# Substitutions in a minibinder against an XRE family transcriptional regulator

The target is an XRE family transcriptional regulator from Mycobacteriales, possibly a single domain of the full protein. All structures and effects described here come from computation, and none from experiment.

Target sequence: MPATPPLNATTRAFGERVRARRLELGLSQEAAAARCGIHWTQLGKVERGQRSLRLETIVKIAEGLDVDAGKLVSGLPTPA

Starting design: MTRKELIYKYAKMIIEDPDDDTDKELRDVKRMLAEDGLGDEGFKEVLRMIKAIFLIGDDEAVYRSWN

Co-folded model of the target and the binder:
Amino acid sequence: MPATPPLNATTRAFGERVRARRLELGLSQEAAAARCGIHWTQLGKVERGQRSLRLETIVKIAEGLDVDAGKLVSGLPTPA
Amino acid sequence: MTRKELIYKYAKMIIEDPDDDTDKELRDVKRMLAEDGLGDEGFKEVLRMIKAIFLIGDDEAVYRSWN
């Protein structure tokens, strides 16, 4: 079966930014998720664009990845 | 369903669930695994398969090679 596609363009782009920042820090998904206070399966799904996140989860991810939340969300495409 | 088929079913169920309520999702899968007789070892195996899928990116390849 093919890989599950992202939910939409917004979640895909957000997930790409999250993954890029995690890799920039040299962190595994498990290490990054621990820093964000979320389960690593959630972080993996976020990176694949498979989650529509609550605002508080976005803030937790930004804090755990030591990046301004605005950098994660500014300019994201609107969902189609 | 075989054990391998059940593990794959639950791994895909977790991966495909868009809901942000991770605690409920994992509790539901643990409960379903227990009902299927797989218990905690089954849950660990589901998570191991999810990790492999995240690393490789090809769900079917992971399934076909699963040991």
């Amino acid at each position: 079966m093919p890989a599950t596609p992202p939910l939409n363009a917004t979640t895909r782009a957000f997930g790409e930014r999250v993954r890029a920042r995690r890799l920039e820090l040299g962190l595994s998904q498990e290490a990054a998720a621990a820093r964000c206070g979320i389960h690593w399966t959630q972080l993996g799904k976020v990176e694949r664009g498979q989650r529509s996140l609550r605002l508080e989860t976005i803030v937790k991810i930004a804090e755990g990845l030591d990046v301004d939340a605005g950098k994660l969300v500014s300019g994201l495409p609107t969902p189609a | 369903m075989t054990r391998k088929e059940l593990i794959y079913k639950y791994a895909k169920m977790i991966i495909e669930d868009p809901d942000d309520d991770t605690d409920k999702e994992l509790r539901d899968v643990k409960r379903m695994l227990a009902e299927d007789g797989l218990g905690d070892e089954g849950f660990k195996e589901v998570l191991r398969m999810i990790k492999a899928i995240f690393l490789i990116g090809d769900d079917e390849a992971v399934y076909r090679s699963w040991n």

The starting design is a helical minibinder of 67 residues. Its third helix lays L47, I50, K51 and F54 against target W40, and K51 also forms a salt bridge with target E30. On the second helix, T22 and L26 rest against target H39, while E25 pairs with target K45 and R51. The acidic loop between the first two helices meets target K45, R51 and R54. Binder E16, D59 and E60 touch the target's N-terminal tail. Each mutant is made from the working design, meaning the best so far, and is compared with it.

Mutant 1. T22A trims a threonine in the binder's second helix that rests against target H39. Computed binding is essentially unchanged, and the starting design remains the working design. Alanine still touches H39 and also meets target Q42, so the threonine hydroxyl seems dispensable at this stage.

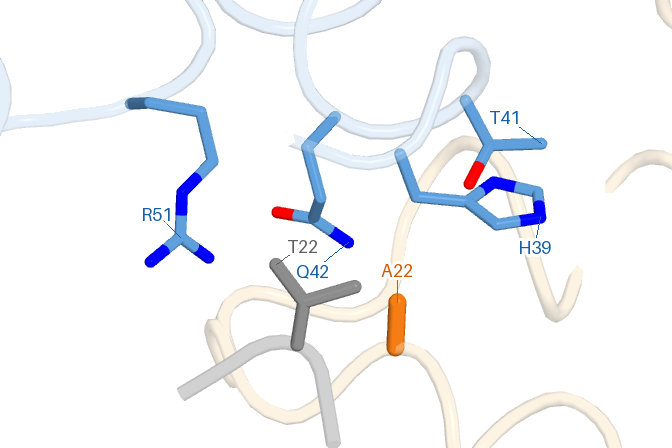
T22A is shown with the old side chain in gray, the new one in orange, and target H39, T41, Q42 and R51 in blue. Throughout, dashed lines are the polar contacts of just the one model drawn; the text counts only contacts that most of the models share.

Mutant 2. D20M puts methionine in place of a loop aspartate that forms a salt bridge with target R54. The mutant ranks lower. It cannot be placed reliably on the target, so its contacts are unknown, but a nonpolar side chain is probably a poor partner for this arginine-rich patch.

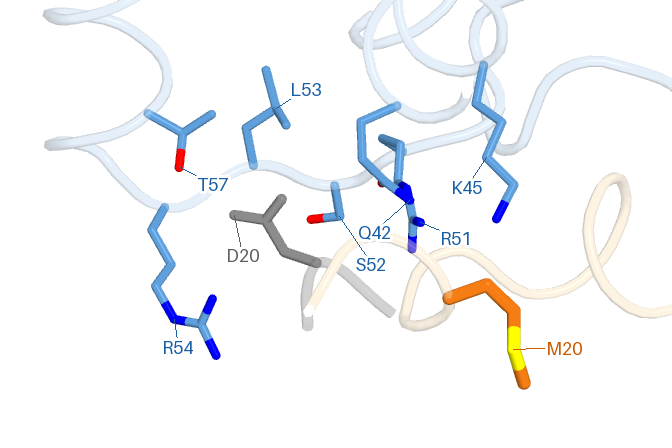
D20M is overlaid on the working design's pose, near target R51, S52 and R54.

Mutant 3. I15R replaces a first-helix isoleucine that grazes target K45, R48 and Q50. The result is a predicted loss, with no dependable model of the complex. One plausible cause is that arginine brings a long, positive side chain toward two positive target residues.

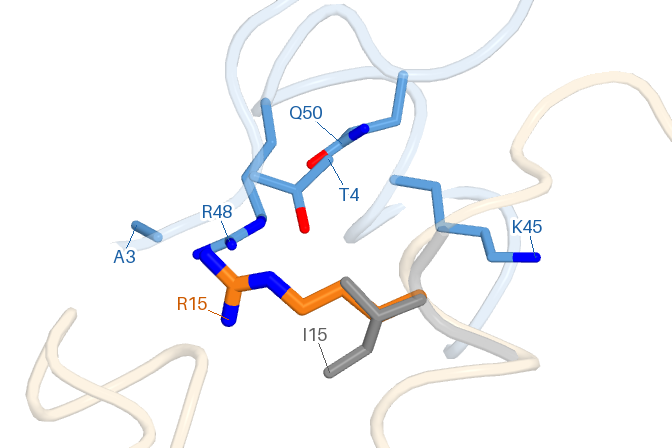
I15R is overlaid on the working design's pose, beside target K45, R48 and Q50.

Mutant 4. E60D shortens a fourth-helix glutamate that lies against target M1 and hydrogen-bonds to its backbone. The ranking hardly moves. Aspartate keeps no lasting contact, while the backbone of binder I15 gains a hydrogen bond to target Q50. Either the M1 contact is worth little or the new bond offsets its loss.

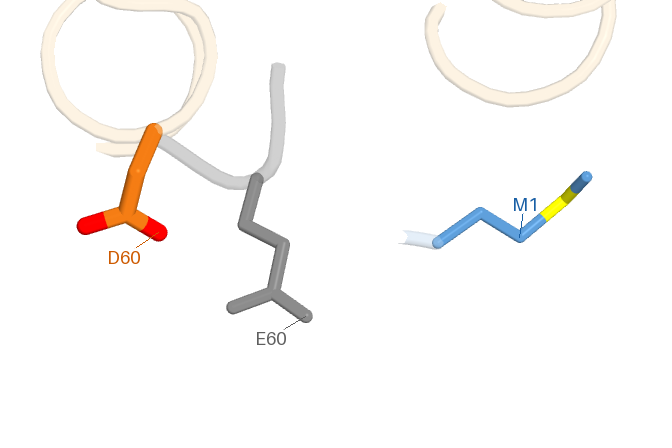
E60D is shown with target M1.

Mutant 5. I15L and E16G alter neighbors in the first helix, where I15 brushes target K45, R48 and Q50 and E16 hydrogen-bonds to target T4. Computed binding holds level. Both new residues make only glancing contacts. Binder D20 loses its salt bridge with target R54, and binder P18 gains a backbone hydrogen bond with target S52, so opposing effects may cancel.

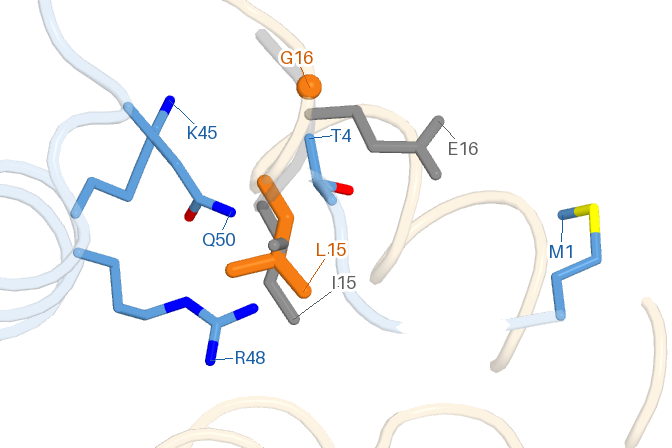
I15L and E16G appear with target T4, K45, R48 and Q50.

Mutant 6. I15L, at the same lightly engaged position, now comes with D17E, which lengthens a loop residue whose backbone hydrogen-bonds to target K45. The pair ranks about even with the working design. Leucine again only skims the target, the E17 backbone bonds to target K45 and R51, and binder F54 reaches K45 too. Binder E16 loses its hydrogen bond to target T4, perhaps balancing these additions.

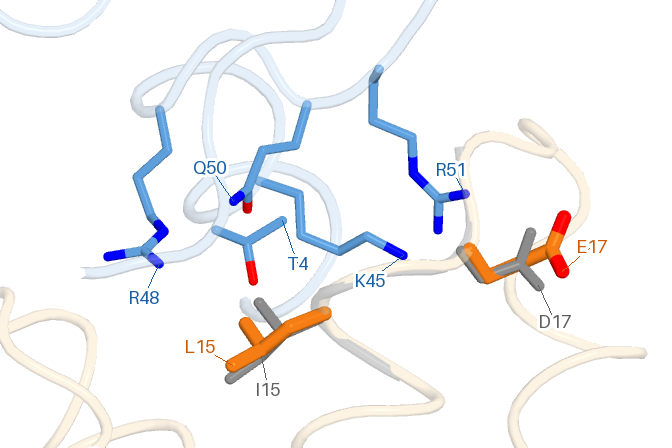
I15L and D17E appear with target T4, K45, Q50 and R51.

Mutant 7. K12M removes the charge from a first-helix position that just reaches target P2 and T4. No clear gain or loss is predicted. Methionine only brushes T4, which suggests that neither side chain contributes much here.

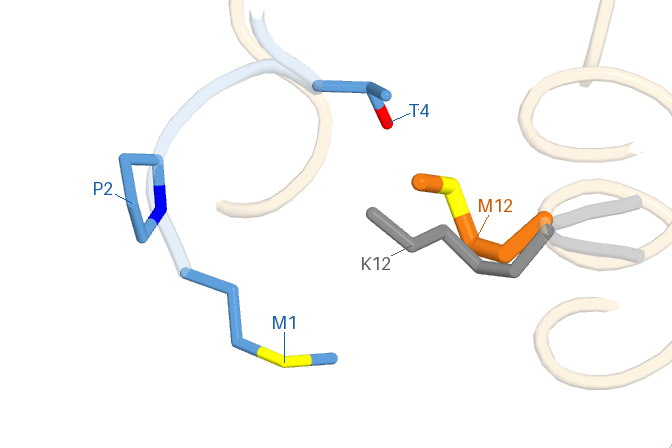
K12M is shown near target M1, P2 and T4.

Mutant 8. D20H exchanges the aspartate paired with target R54 for histidine. Computed binding stays about the same, so the starting design is still the working design. Histidine lies against target R51 and hydrogen-bonds to it and to the backbone of target S52. Binder K12 and I15 also gain hydrogen bonds. These polar contacts may make up for the salt bridge in a way methionine cannot.

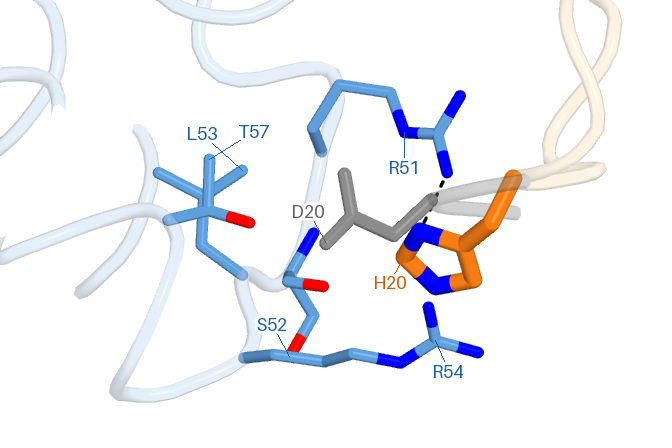
D20H is shown with target R51, S52 and R54.

Mutant 9. P18D places aspartate at a loop position where proline lightly touches target L7, Q50 and R51. This mutant ranks higher and becomes the working design. D18 forms a salt bridge and a backbone hydrogen bond with R51, and binder K12 and I15 gain hydrogen bonds to target T4 and Q50, respectively. Those last two bonds also appear in mutant 8 without benefit, so the R51 contacts are the likelier cause. Removing the proline ring may also let the loop adjust.

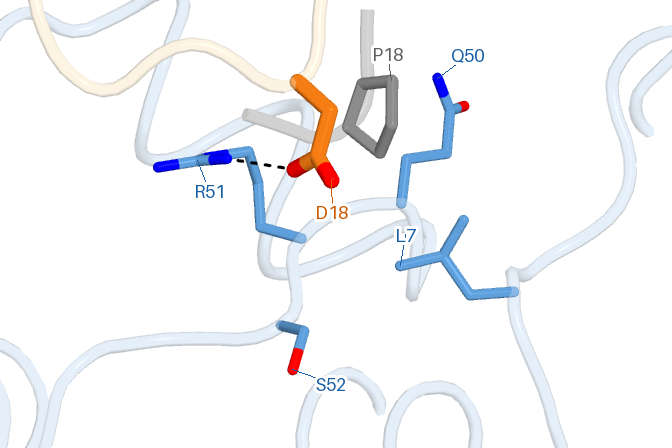
P18D is shown with target L7, Q50, R51 and S52.

Mutant 10. D20T replaces an aspartate that now forms salt bridges with both target R51 and R54. Computed binding goes down. Threonine finds no stable contact, so polarity alone seems insufficient: it lacks both the charge of aspartate and the reach of histidine.

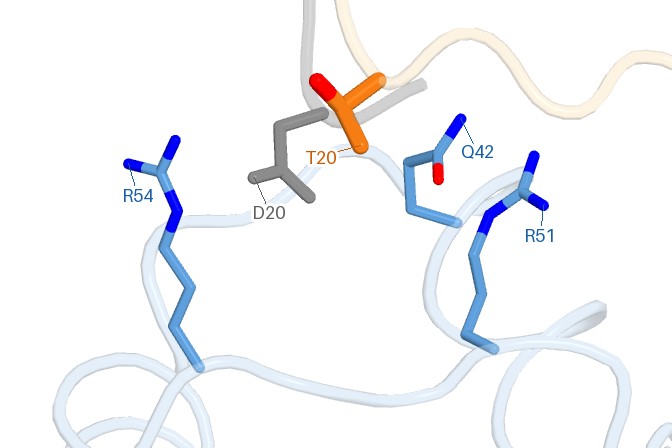
D20T appears beside target Q42, R51 and R54.

Mutant 11. E16D shortens the first-helix glutamate that touches and hydrogen-bonds to target T4. The predicted effect is negligible, and E16 stays. Aspartate makes the same contacts, so either length of acid appears to serve.

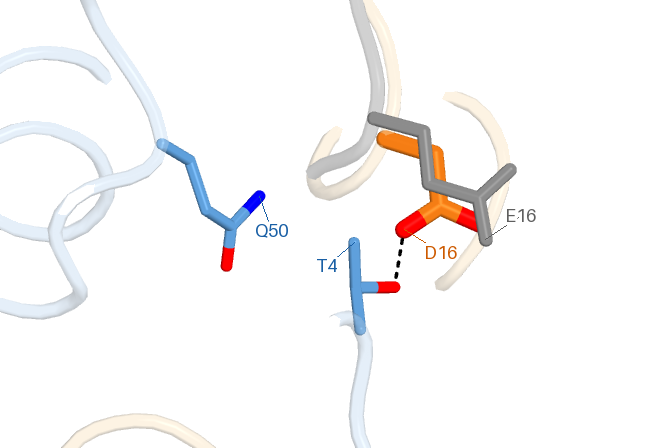
E16D is shown with target T4 and Q50.

Mutant 12. D59V changes a fourth-helix aspartate that sits against target A3 and, in the working design, pairs with target R48. A predicted loss follows, and the binder's placement becomes uncertain. Valine cannot form the salt bridge, which is the likely cost.

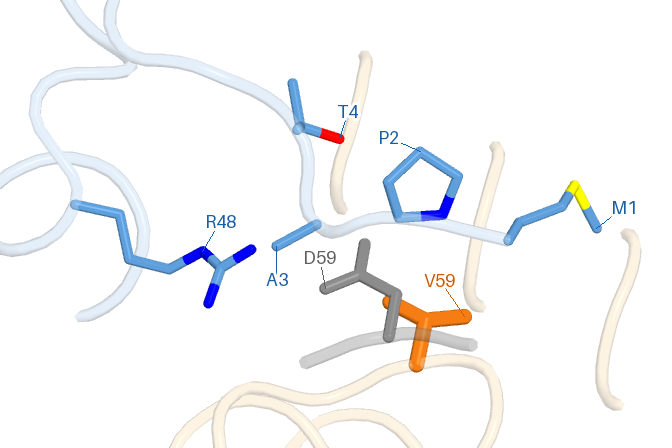
D59V is shown near target A3, T4 and R48.

Mutant 13. I53Y introduces an aromatic ring in the third helix, where isoleucine makes only faint contact with target R48. The mutant ranks far lower and yields no trustworthy pose. Losing so slight a contact does not explain this. The larger ring may crowd the interface or disturb the binder's own packing.

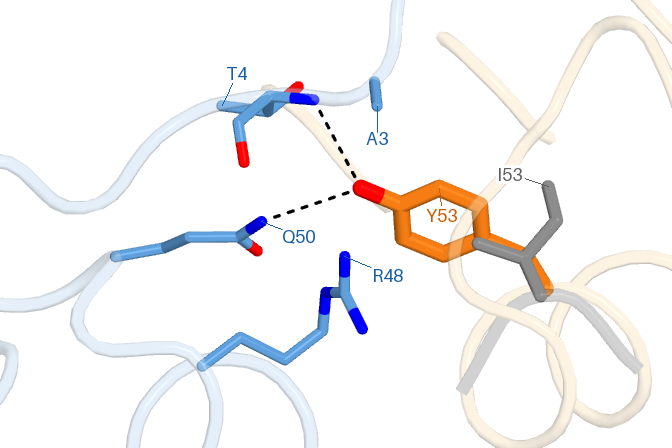
I53Y appears with target A3, T4, R48 and Q50.

Mutant 14. D20E lengthens the acid paired with target R51 and R54, while L26V shortens a second-helix leucine resting on target H39. Computed binding drops sharply, and no reliable arrangement emerges. Glutamate could misplace the charge, or valine, which favors helices less than leucine, could loosen the packing. The two effects cannot be separated.

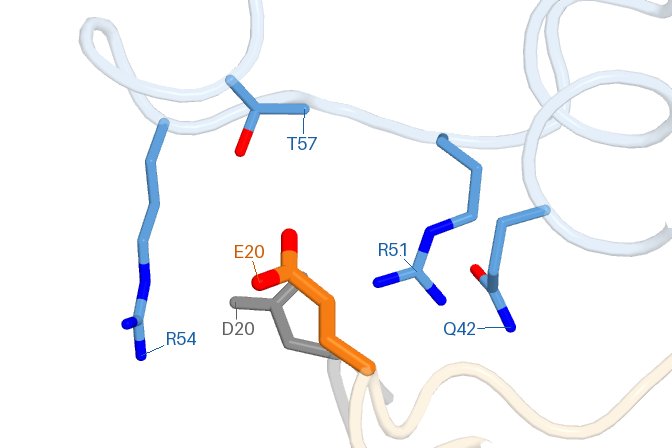
D20E is shown with target Q42, R51, R54 and T57.

Mutant 15. D59H puts histidine in place of the aspartate that touches target A3 and pairs with target R48. The predicted loss is large, and the new contacts cannot be read with confidence. Histidine and valine both remove the negative charge, suggesting that it matters here, and the bulk of histidine may add to the penalty.

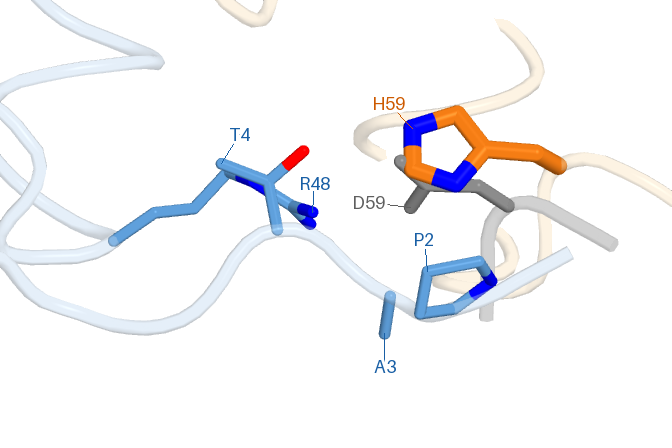
D59H is shown near target P2, A3, T4 and R48.

Mutant 16. D36E lengthens a second-helix residue with no persistent target contact, and G57D adds a side chain to a loop glycine that grazes target A3 and R48. Computed binding goes up, and both substitutions join P18D in the working design. D57 forms salt bridges with target R19 and R48, while E36 remains unengaged. Binder D18 trades its backbone hydrogen bond to target R51 for packing against it. The new salt bridges are a plausible explanation, though neither substitution is tested alone.

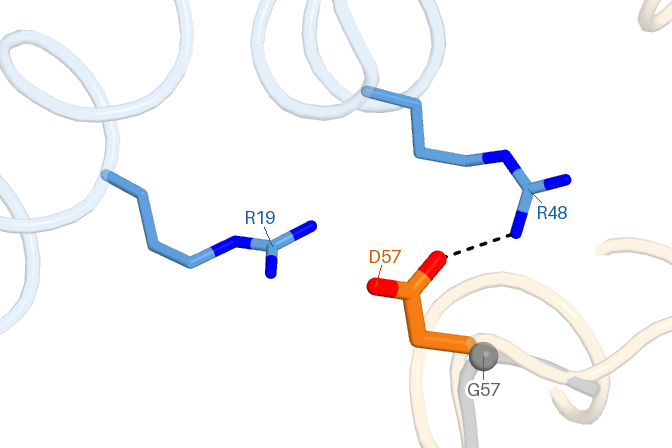
G57D is shown with target R19 and R48.

Mutant 17. D19E adds one methylene group to a loop aspartate whose backbone now hydrogen-bonds to target Q42. The outcome is a large predicted gain, and the substitution is carried forward. E19 keeps the same bond, so its own contacts do not explain the result. Elsewhere, binder D18 settles against target L7 and binder F54 against target K45, which may reflect a closer overall fit.

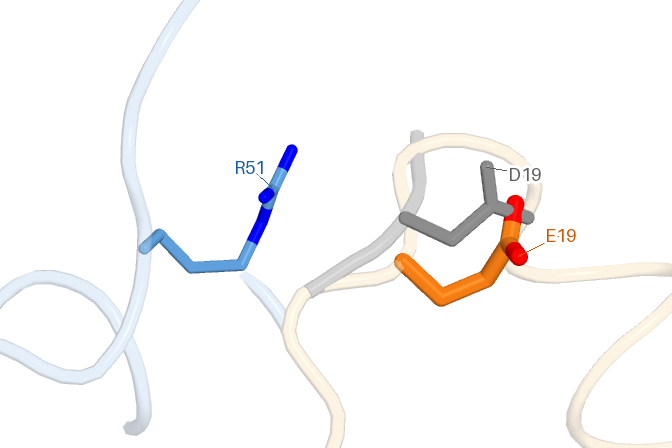
D19E is shown with target R51.

Mutant 18. I15Q replaces the isoleucine that skims target K45, R48 and Q50, and T22N replaces a threonine that touches target H39 and now hydrogen-bonds to target Q42. The pair ranks far lower, with no convincing pose, and is dropped. Leucine at 15 and alanine at 22 are tolerated in earlier mutants, so polar amides may suit these sites poorly, but either substitution could be responsible.

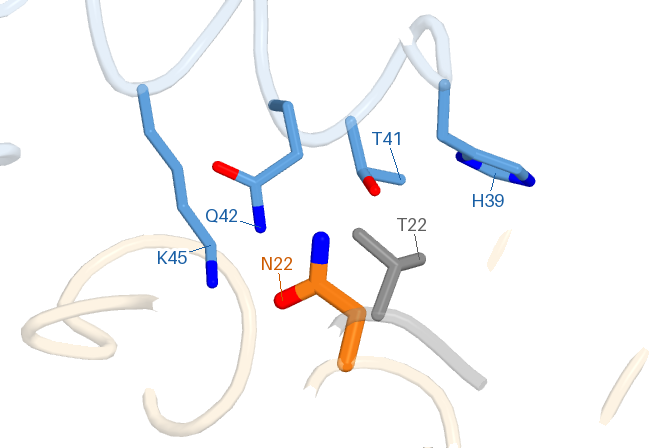
T22N is overlaid on the working design's pose, near target H39, T41, Q42 and K45.

The best design overall is mutant 17, which carries P18D, D19E, D36E and G57D. It ranks far higher than the starting design, and its interface is predicted with confidence.

Final design: MTRKELIYKYAKMIIEDDEDDTDKELRDVKRMLAEEGLGDEGFKEVLRMIKAIFLIDDDEAVYRSWN

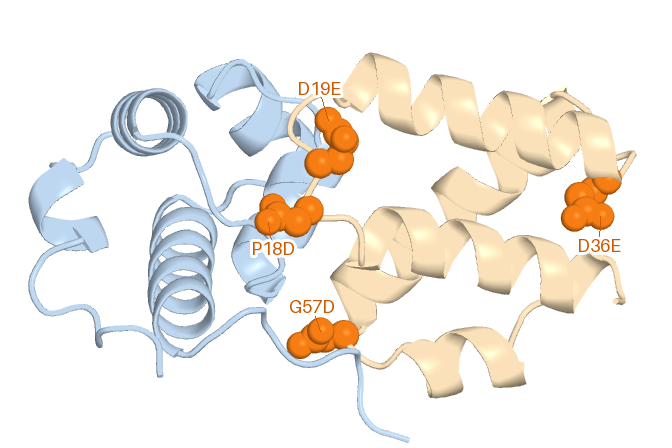
The final complex is shown with the target in pale blue, the binder in pale orange, and the side chains that differ from the start as orange spheres.

The predictions favor a binder that combines a hydrophobic patch over target W40 with acids facing the target's arginines and lysine. Binder L47, I50 and F54 supply the patch, with K51 pairing to target E30 and E25 to target K45. These positions are never varied, so their importance is inferred from contacts alone.

In the binder's first loop, the favored residues are aspartate at 18 for target R51, glutamate at 19 for reasons that remain unclear, and aspartate at 20 for target R51 and R54, although histidine is tolerated at 20 in the starting design. A second acidic group, binder D57 and D59, engages target R48, with D57 also reaching target R19. Binder positions 12, 16 and 60, along the target's tail, accept the substitutions tried.

The predictions argue against methionine or threonine at binder position 20, removing the acid at 59, arginine at 15, tyrosine at 53, and the pairs D20E with L26V and I15Q with T22N.